# Editing a minibinder against ribonuclease VapC

Our target is ribonuclease VapC from an Omnitrophica bacterium: MSAIVIDASVAVKWFLPEIHAEAAGRVLKSRRKLLAPDLIWAEIGNTLWKKNLRREITLKESHEILQDFLRFPLHICSSKALLNTAWSLAIQHNISVYDSLYLALAIGSDCCLITADRKFYESLRGKAIGKKVVWVEDAK

The starting binder: GEEDDELWEIYEALFDAYFKLQRRYARRPRSDRRFRLLRRLRQLFMEFREADEDGSGDSEEKRRILEEMYEAIKELEKELDEE

In silico complex, binder last:
Amino acid sequence: MSAIVIDASVAVKWFLPEIHAEAAGRVLKSRRKLLAPDLIWAEIGNTLWKKNLRREITLKESHEILQDFLRFPLHICSSKALLNTAWSLAIQHNISVYDSLYLALAIGSDCCLITADRKFYESLRGKAIGKKVVWVEDAK
Amino acid sequence: GEEDDELWEIYEALFDAYFKLQRRYARRPRSDRRFRLLRRLRQLFMEFREADEDGSGDSEEKRRILEEMYEAIKELEKELDEE
Repeated sequence: MSAIVIDASVAVKWFLPEIHAEAAGRVLKSRRKLLAPDLIWAEIGNTLWKKNLRREITLKESHEILQDFLRFPLHICSSKALLNTAWSLAIQHNISVYDSLYLALAIGSDCCLITADRKFYESLRGKAIGKKVVWVEDAK
Repeated sequence: GEEDDELWEIYEALFDAYFKLQRRYARRPRSDRRFRLLRRLRQLFMEFREADEDGSGDSEEKRRILEEMYEAIKELEKELDEE
């Protein structure tokens, strides 16, 4: 019934033993629908690619994790459908269009965005729109 | 309904057990067997959530998934205890 938006910083932690992985996992404990813009797939792919280059995971592991992500029941919204709102948010708040797509989805779906990206989270603190963004360790 | 809510509570309990194990795992050398068990658990999480969201998944399917989660968790605990 209810929904939340997650970004790649949260989703990656479901499959890798990183800092805040337990908090990110609690998102999967929630019965809420998990929303994301379609950009999330490219971001996950890039993260796995970099981790393999750094020898943090093997090629076999990276491919298997990627396949698991592709089957994950995320509710995906087209970036094209979000772009007008995302562009306005990016201009208004001086954030990247990429980050603004997640925020636009949260606004359009009347729900929160959960992030494990500290820099993004902190850049919105004190702004009214920042109330839509929840730090992963504070998510219930 | 009411049964679906009870199954979700079991899911939450199994999820908590998984996360306790994941913390122990983070300090250990990798093992193909542990990687496969963790991957299987994550696949089961996805299957359960999909069955619950679909509304068309029956309670028997959800119970089967939870049983598989429980068995995988037991197997992972056994693997970690042997070290």

Every structure and binding effect here comes from computation, not measurement.

Step 1. We begin with R42F in the binder's second helix, where arginine rests against target F15. The modelled interface improves, and this becomes the baseline, the design that subsequent edits build on. The new ring meets target W14 and L28, a hydrophobic patch that probably suits it better than a charged group.

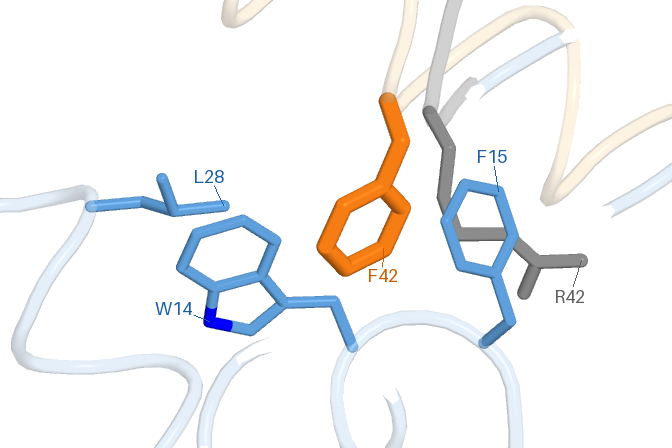
R42F with target W14, F15 and L28; the old side chain is gray, the new one orange and the target's residues blue. Throughout, dashed lines are the polar contacts of just the one model drawn; some don't hold up in repeat predictions, and the text doesn't count them.

Step 2. D52Y, in the same helix, replaces an aspartate salt-bridged to target R31. It is predicted to bind worse and is dropped. Tyrosine hydrogen-bonds to R31 instead, apparently a poor trade for the charge pair in this setting.

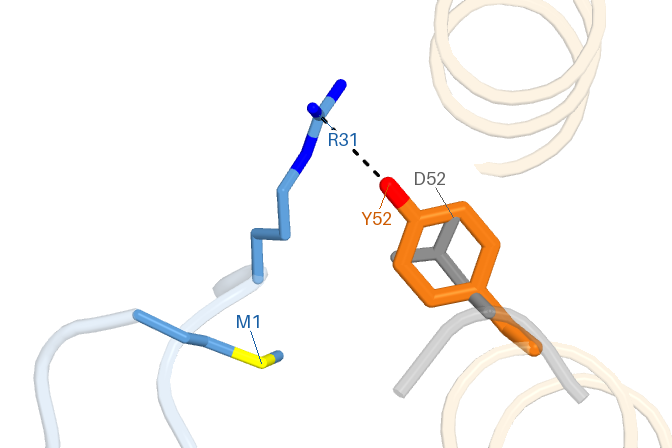
D52Y with target M1 and R31.

Step 3. In the first helix, W8E removes a tryptophan lying against target S30 and R31. Predicted affinity is far lower, so tryptophan stays. Glutamate forms a salt bridge with R31, but binder D5 loses its own, and binder Y11 loses its hold on target L28. A short acid probably covers this loop poorly.

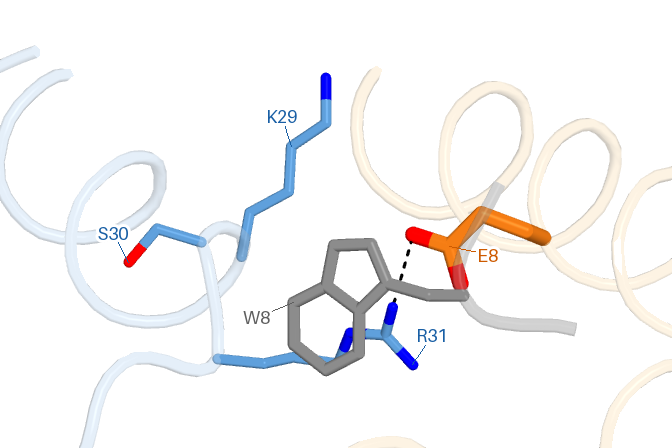
W8E with target K29, S30 and R31.

Step 4. Now W8F, E12Q, F15V and Q22K arrive together in the first helix. The original residues touch, respectively, target S30 and R31; K29; G25, L28 and K29; and E22. The set comes out ahead in the prediction and becomes the baseline. Binder F8, Q12 and V15 all contact target K29, with Q12 hydrogen-bonding to its backbone. Binder K22 bonds to the backbone of target K13, F15 and L16, plausibly capping exposed carbonyls at a helix end. No single edit can take the credit.

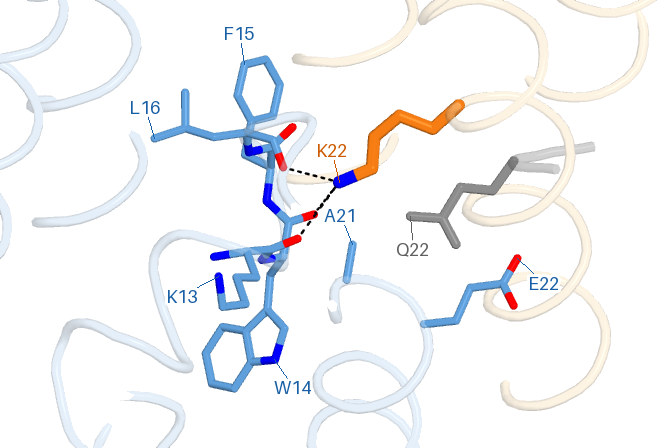
Q22K with target K13, W14, F15, L16, A21 and E22.

Step 5. We pair M46A with D52Y. The methionine touches target D68, R71, F72 and P73, and the aspartate pairs with target R31. The design is predicted to bind better, and both edits join the baseline. Alanine keeps only F72, tyrosine hydrogen-bonds to R31, and binder R49 now reaches F72. Less bulk may let the helix settle. Since D52Y alone fell behind, M46A is the likelier contributor, though the background has changed too.

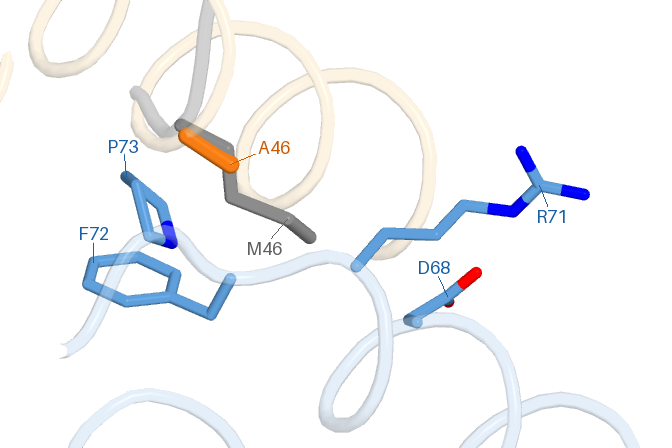
M46A with target D68, R71, F72 and P73.

Step 6. Next are R23K and F35Y. The arginine pairs with target E22, while the phenylalanine, in the second helix, sits against target F15, E61 and I65. Predicted affinity is about the same, and the baseline stands. Lysine largely loses E22; tyrosine preserves the packing and hydrogen-bonds to target E64. These effects may be small or may cancel.

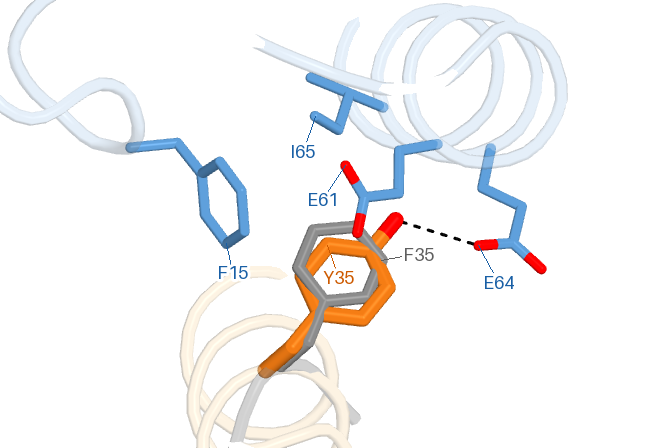
F35Y with target F15, E61, E64 and I65.

Step 7. E9R and Y18F alter a glutamate that grazes target R31 and a tyrosine hydrogen-bonded to the backbone of target W14. The prediction hardly moves, and neither is kept. The new arginine puts like charge near R31, and phenylalanine cannot make the hydrogen bond, suggesting that the hydroxyl is dispensable.

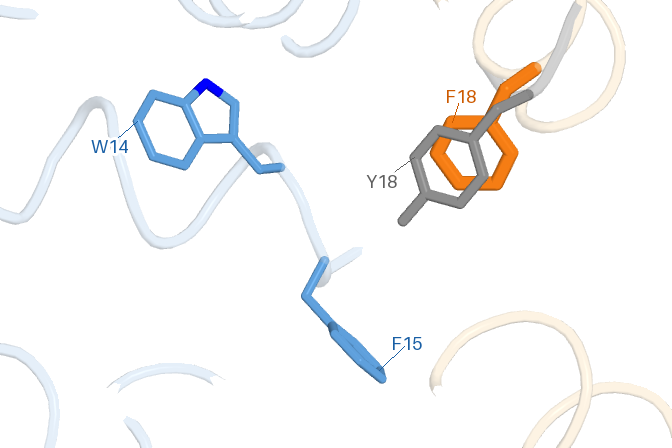
Y18F with target W14 and F15.

Step 8. Here we combine R23W, R30L, F45E and A46G. The arginines, one in the binder's connecting loop, pair with target E22 and E61; the phenylalanine touches target L28, and the alanine target F72. The modelled interface deteriorates, so we discard the set. Both salt bridges vanish, an acid lies against L28, and glycine offers little packing and may loosen the helix. Any of these could be responsible.

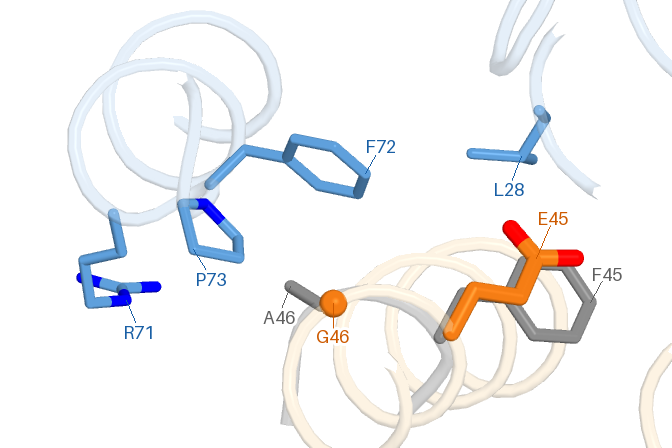
A46G and F45E with target L28, R71, F72 and P73.

Step 9. Y18T revisits the tyrosine bonded to target W14. This edit is expected to hurt and is left out. Threonine finds no lasting contact, and binder L38 slips off target F15. Because phenylalanine was tolerated, the ring probably matters, perhaps by supporting its neighbours.

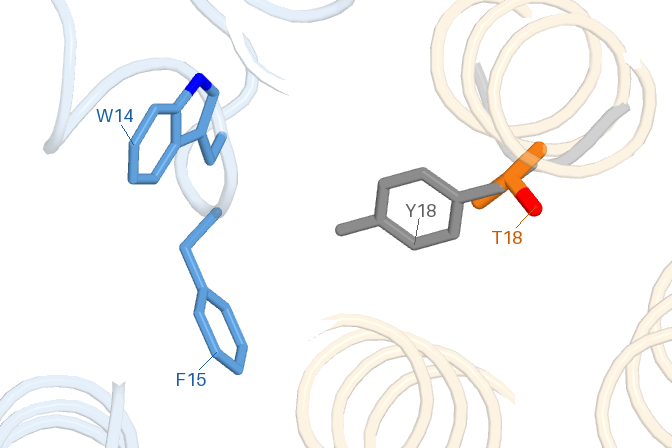
Y18T with target W14 and F15.

Step 10. K22W and A46I replace the lysine bonded to the backbone of target K13 through L16 and the alanine against target F72. The pair comes out behind in the prediction, leaving the baseline intact. Tryptophan lies on target P17, E18 and A21, while isoleucine touches target R71, F72 and P73. The added packing apparently cannot repay the lost hydrogen bonds, or it crowds the interface.

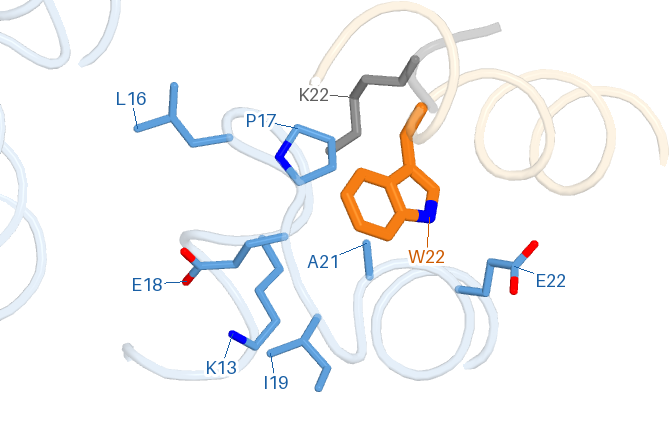
K22W with target K13, L16, P17, E18, I19, A21 and E22.

Step 11. With D5G and F8R, we change an aspartate paired with target R31 and a ring spanning target K29 to R31. Predicted binding holds roughly level, and we keep the baseline. Glycine makes no stable contact, while the new arginine lies against R31 despite their matching charges. Its long hydrocarbon stem may stand in for the ring.

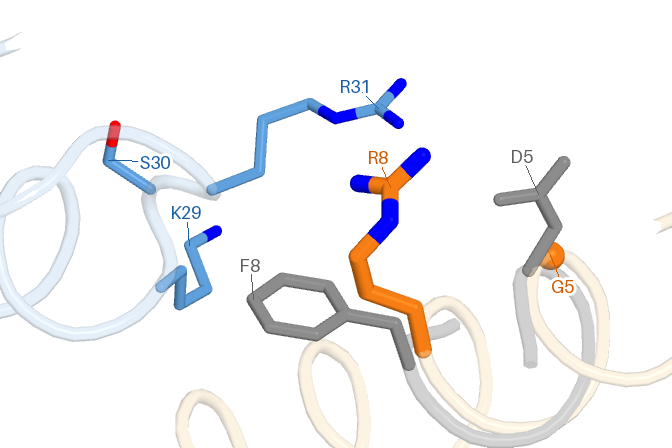
F8R and D5G with target K29, S30 and R31.

Step 12. Now come D5R, F8M, D16N and E50N. Binder D5 and F8 contact target R31, D16 pairs with target K29, and E50 touches target P73. There is no clear change in predicted affinity, so none carries forward. Arginine only brushes R31, methionine packs against it, and the asparagines retain K29 and P73. Neither lost salt bridge appears essential.

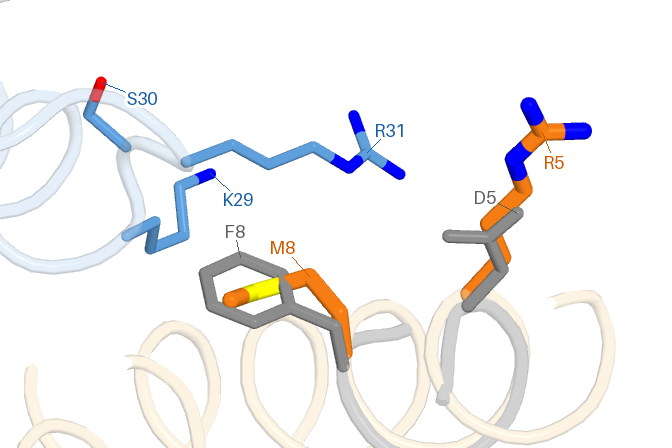
F8M and D5R with target K29, S30 and R31.

Step 13. We try F8I, F35M, R39E and F42Y. Binder F8 covers target K29 to R31; F35 touches target F15, E61 and I65; R39 pairs with target E64 and D68; and F42 now nestles among target W14, F15, D68, F69 and F72. The variant is predicted to bind far worse and is set aside. It has no reliable pose, so new contacts are unknown. Repulsion between acids, or a hydroxyl forced into a hydrophobic pocket, could contribute.

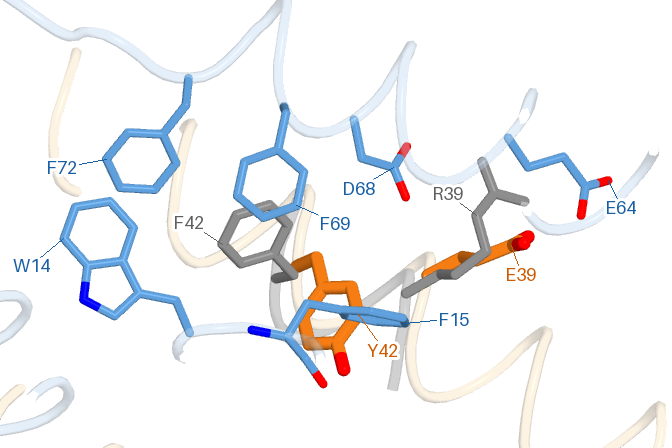
F42Y and R39E, laid onto the earlier design's pose, with target W14, F15, E64, D68, F69 and F72.

Step 14. L38F and E50Q change second-helix residues touching target F15 and P73, respectively. The prediction is essentially a tie, and the baseline remains. Both replacements keep those partners, so these positions seem to allow some latitude.

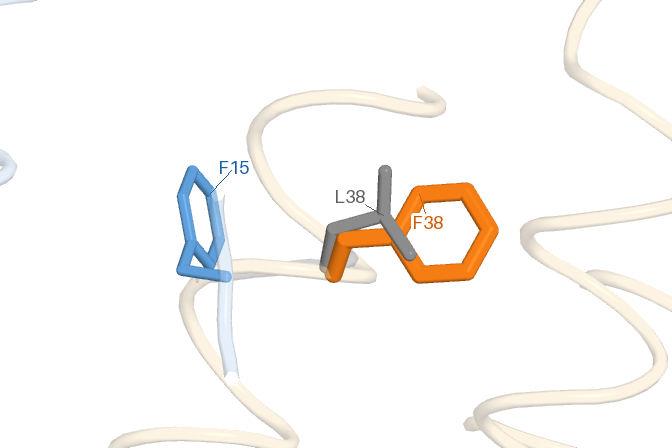
L38F with target F15.

Step 15. F35N replaces the ring against target F15, E61 and I65. Predicted affinity is lower, and phenylalanine stays. Asparagine hydrogen-bonds to target E64 but gives up the packing. Tyrosine made that bond while keeping the packing and held level, so the missing ring is the likely cost.

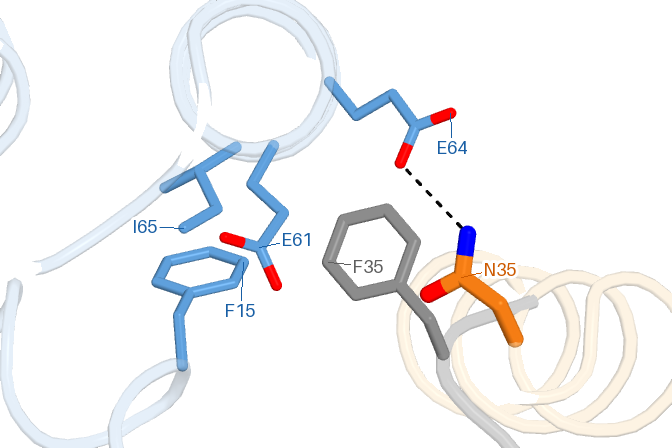
F35N with target F15, E61, E64 and I65.

Step 16. Consider F8W, K22E, Q43N and E50R. The existing residues contact, respectively, target K29 to R31, the backbone of K13 through L16, D68, and P73. The modelled interface deteriorates, and the edits are dropped. Tryptophan loses K29, asparagine still bonds to D68, and arginine bonds to the backbone of target R71. Glutamate, unable to donate hydrogen bonds to carbonyls, touches only target P17. That makes K22E a suspect, though it is not isolated.

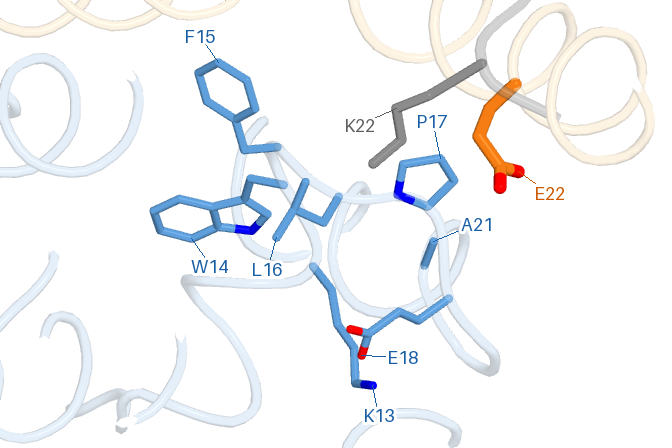
K22E with target K13, W14, F15, L16, P17, E18 and A21.

The best design overall comes from step 5 and carries W8F, E12Q, F15V, Q22K, R42F, M46A and D52Y. It is predicted to bind far better than the start, with a confidently modelled interface.

Its sequence: GEEDDELFEIYQALVDAYFKLKRRYARRPRSDRRFRLLRRLFQLFAEFREAYEDGSGDSEEKRRILEEMYEAIKELEKELDEE

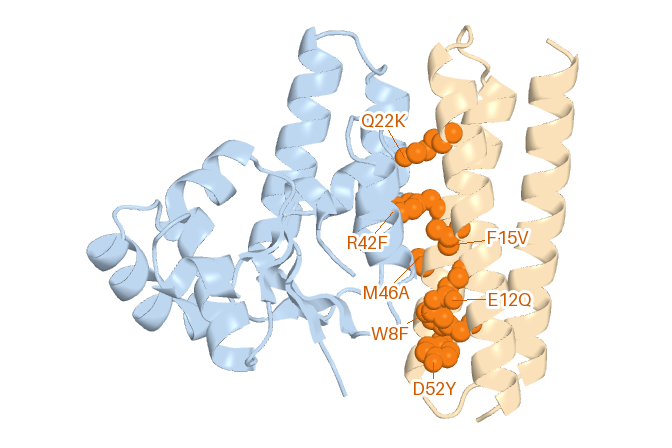
The final complex, with the target pale blue, the binder pale orange and side chains that differ from the start as orange spheres.

So what does this target want? The predictions favor aromatic rings around target W14 and F15: phenylalanine at binder position 42, and phenylalanine or tyrosine at 18 and 35. They disfavor small polar residues at 18 and 35, even one that adds a hydrogen bond.

On evidence from combined edits, they also favor lysine at binder 22 for the target's backbone carbonyls, alanine at 46 against target F72, and keeping arginine at 39 opposite target E64 and D68. Binder R49, never varied, bonds to the backbone of target L28, S30 and R32.

Near target R31, the predictions are more permissive. Binder position 8 accepts a ring or a long side chain, and the salt bridge from position 5 seems optional. Avoid glutamate at 8, and be wary of acids at binder 22, 39 and 45.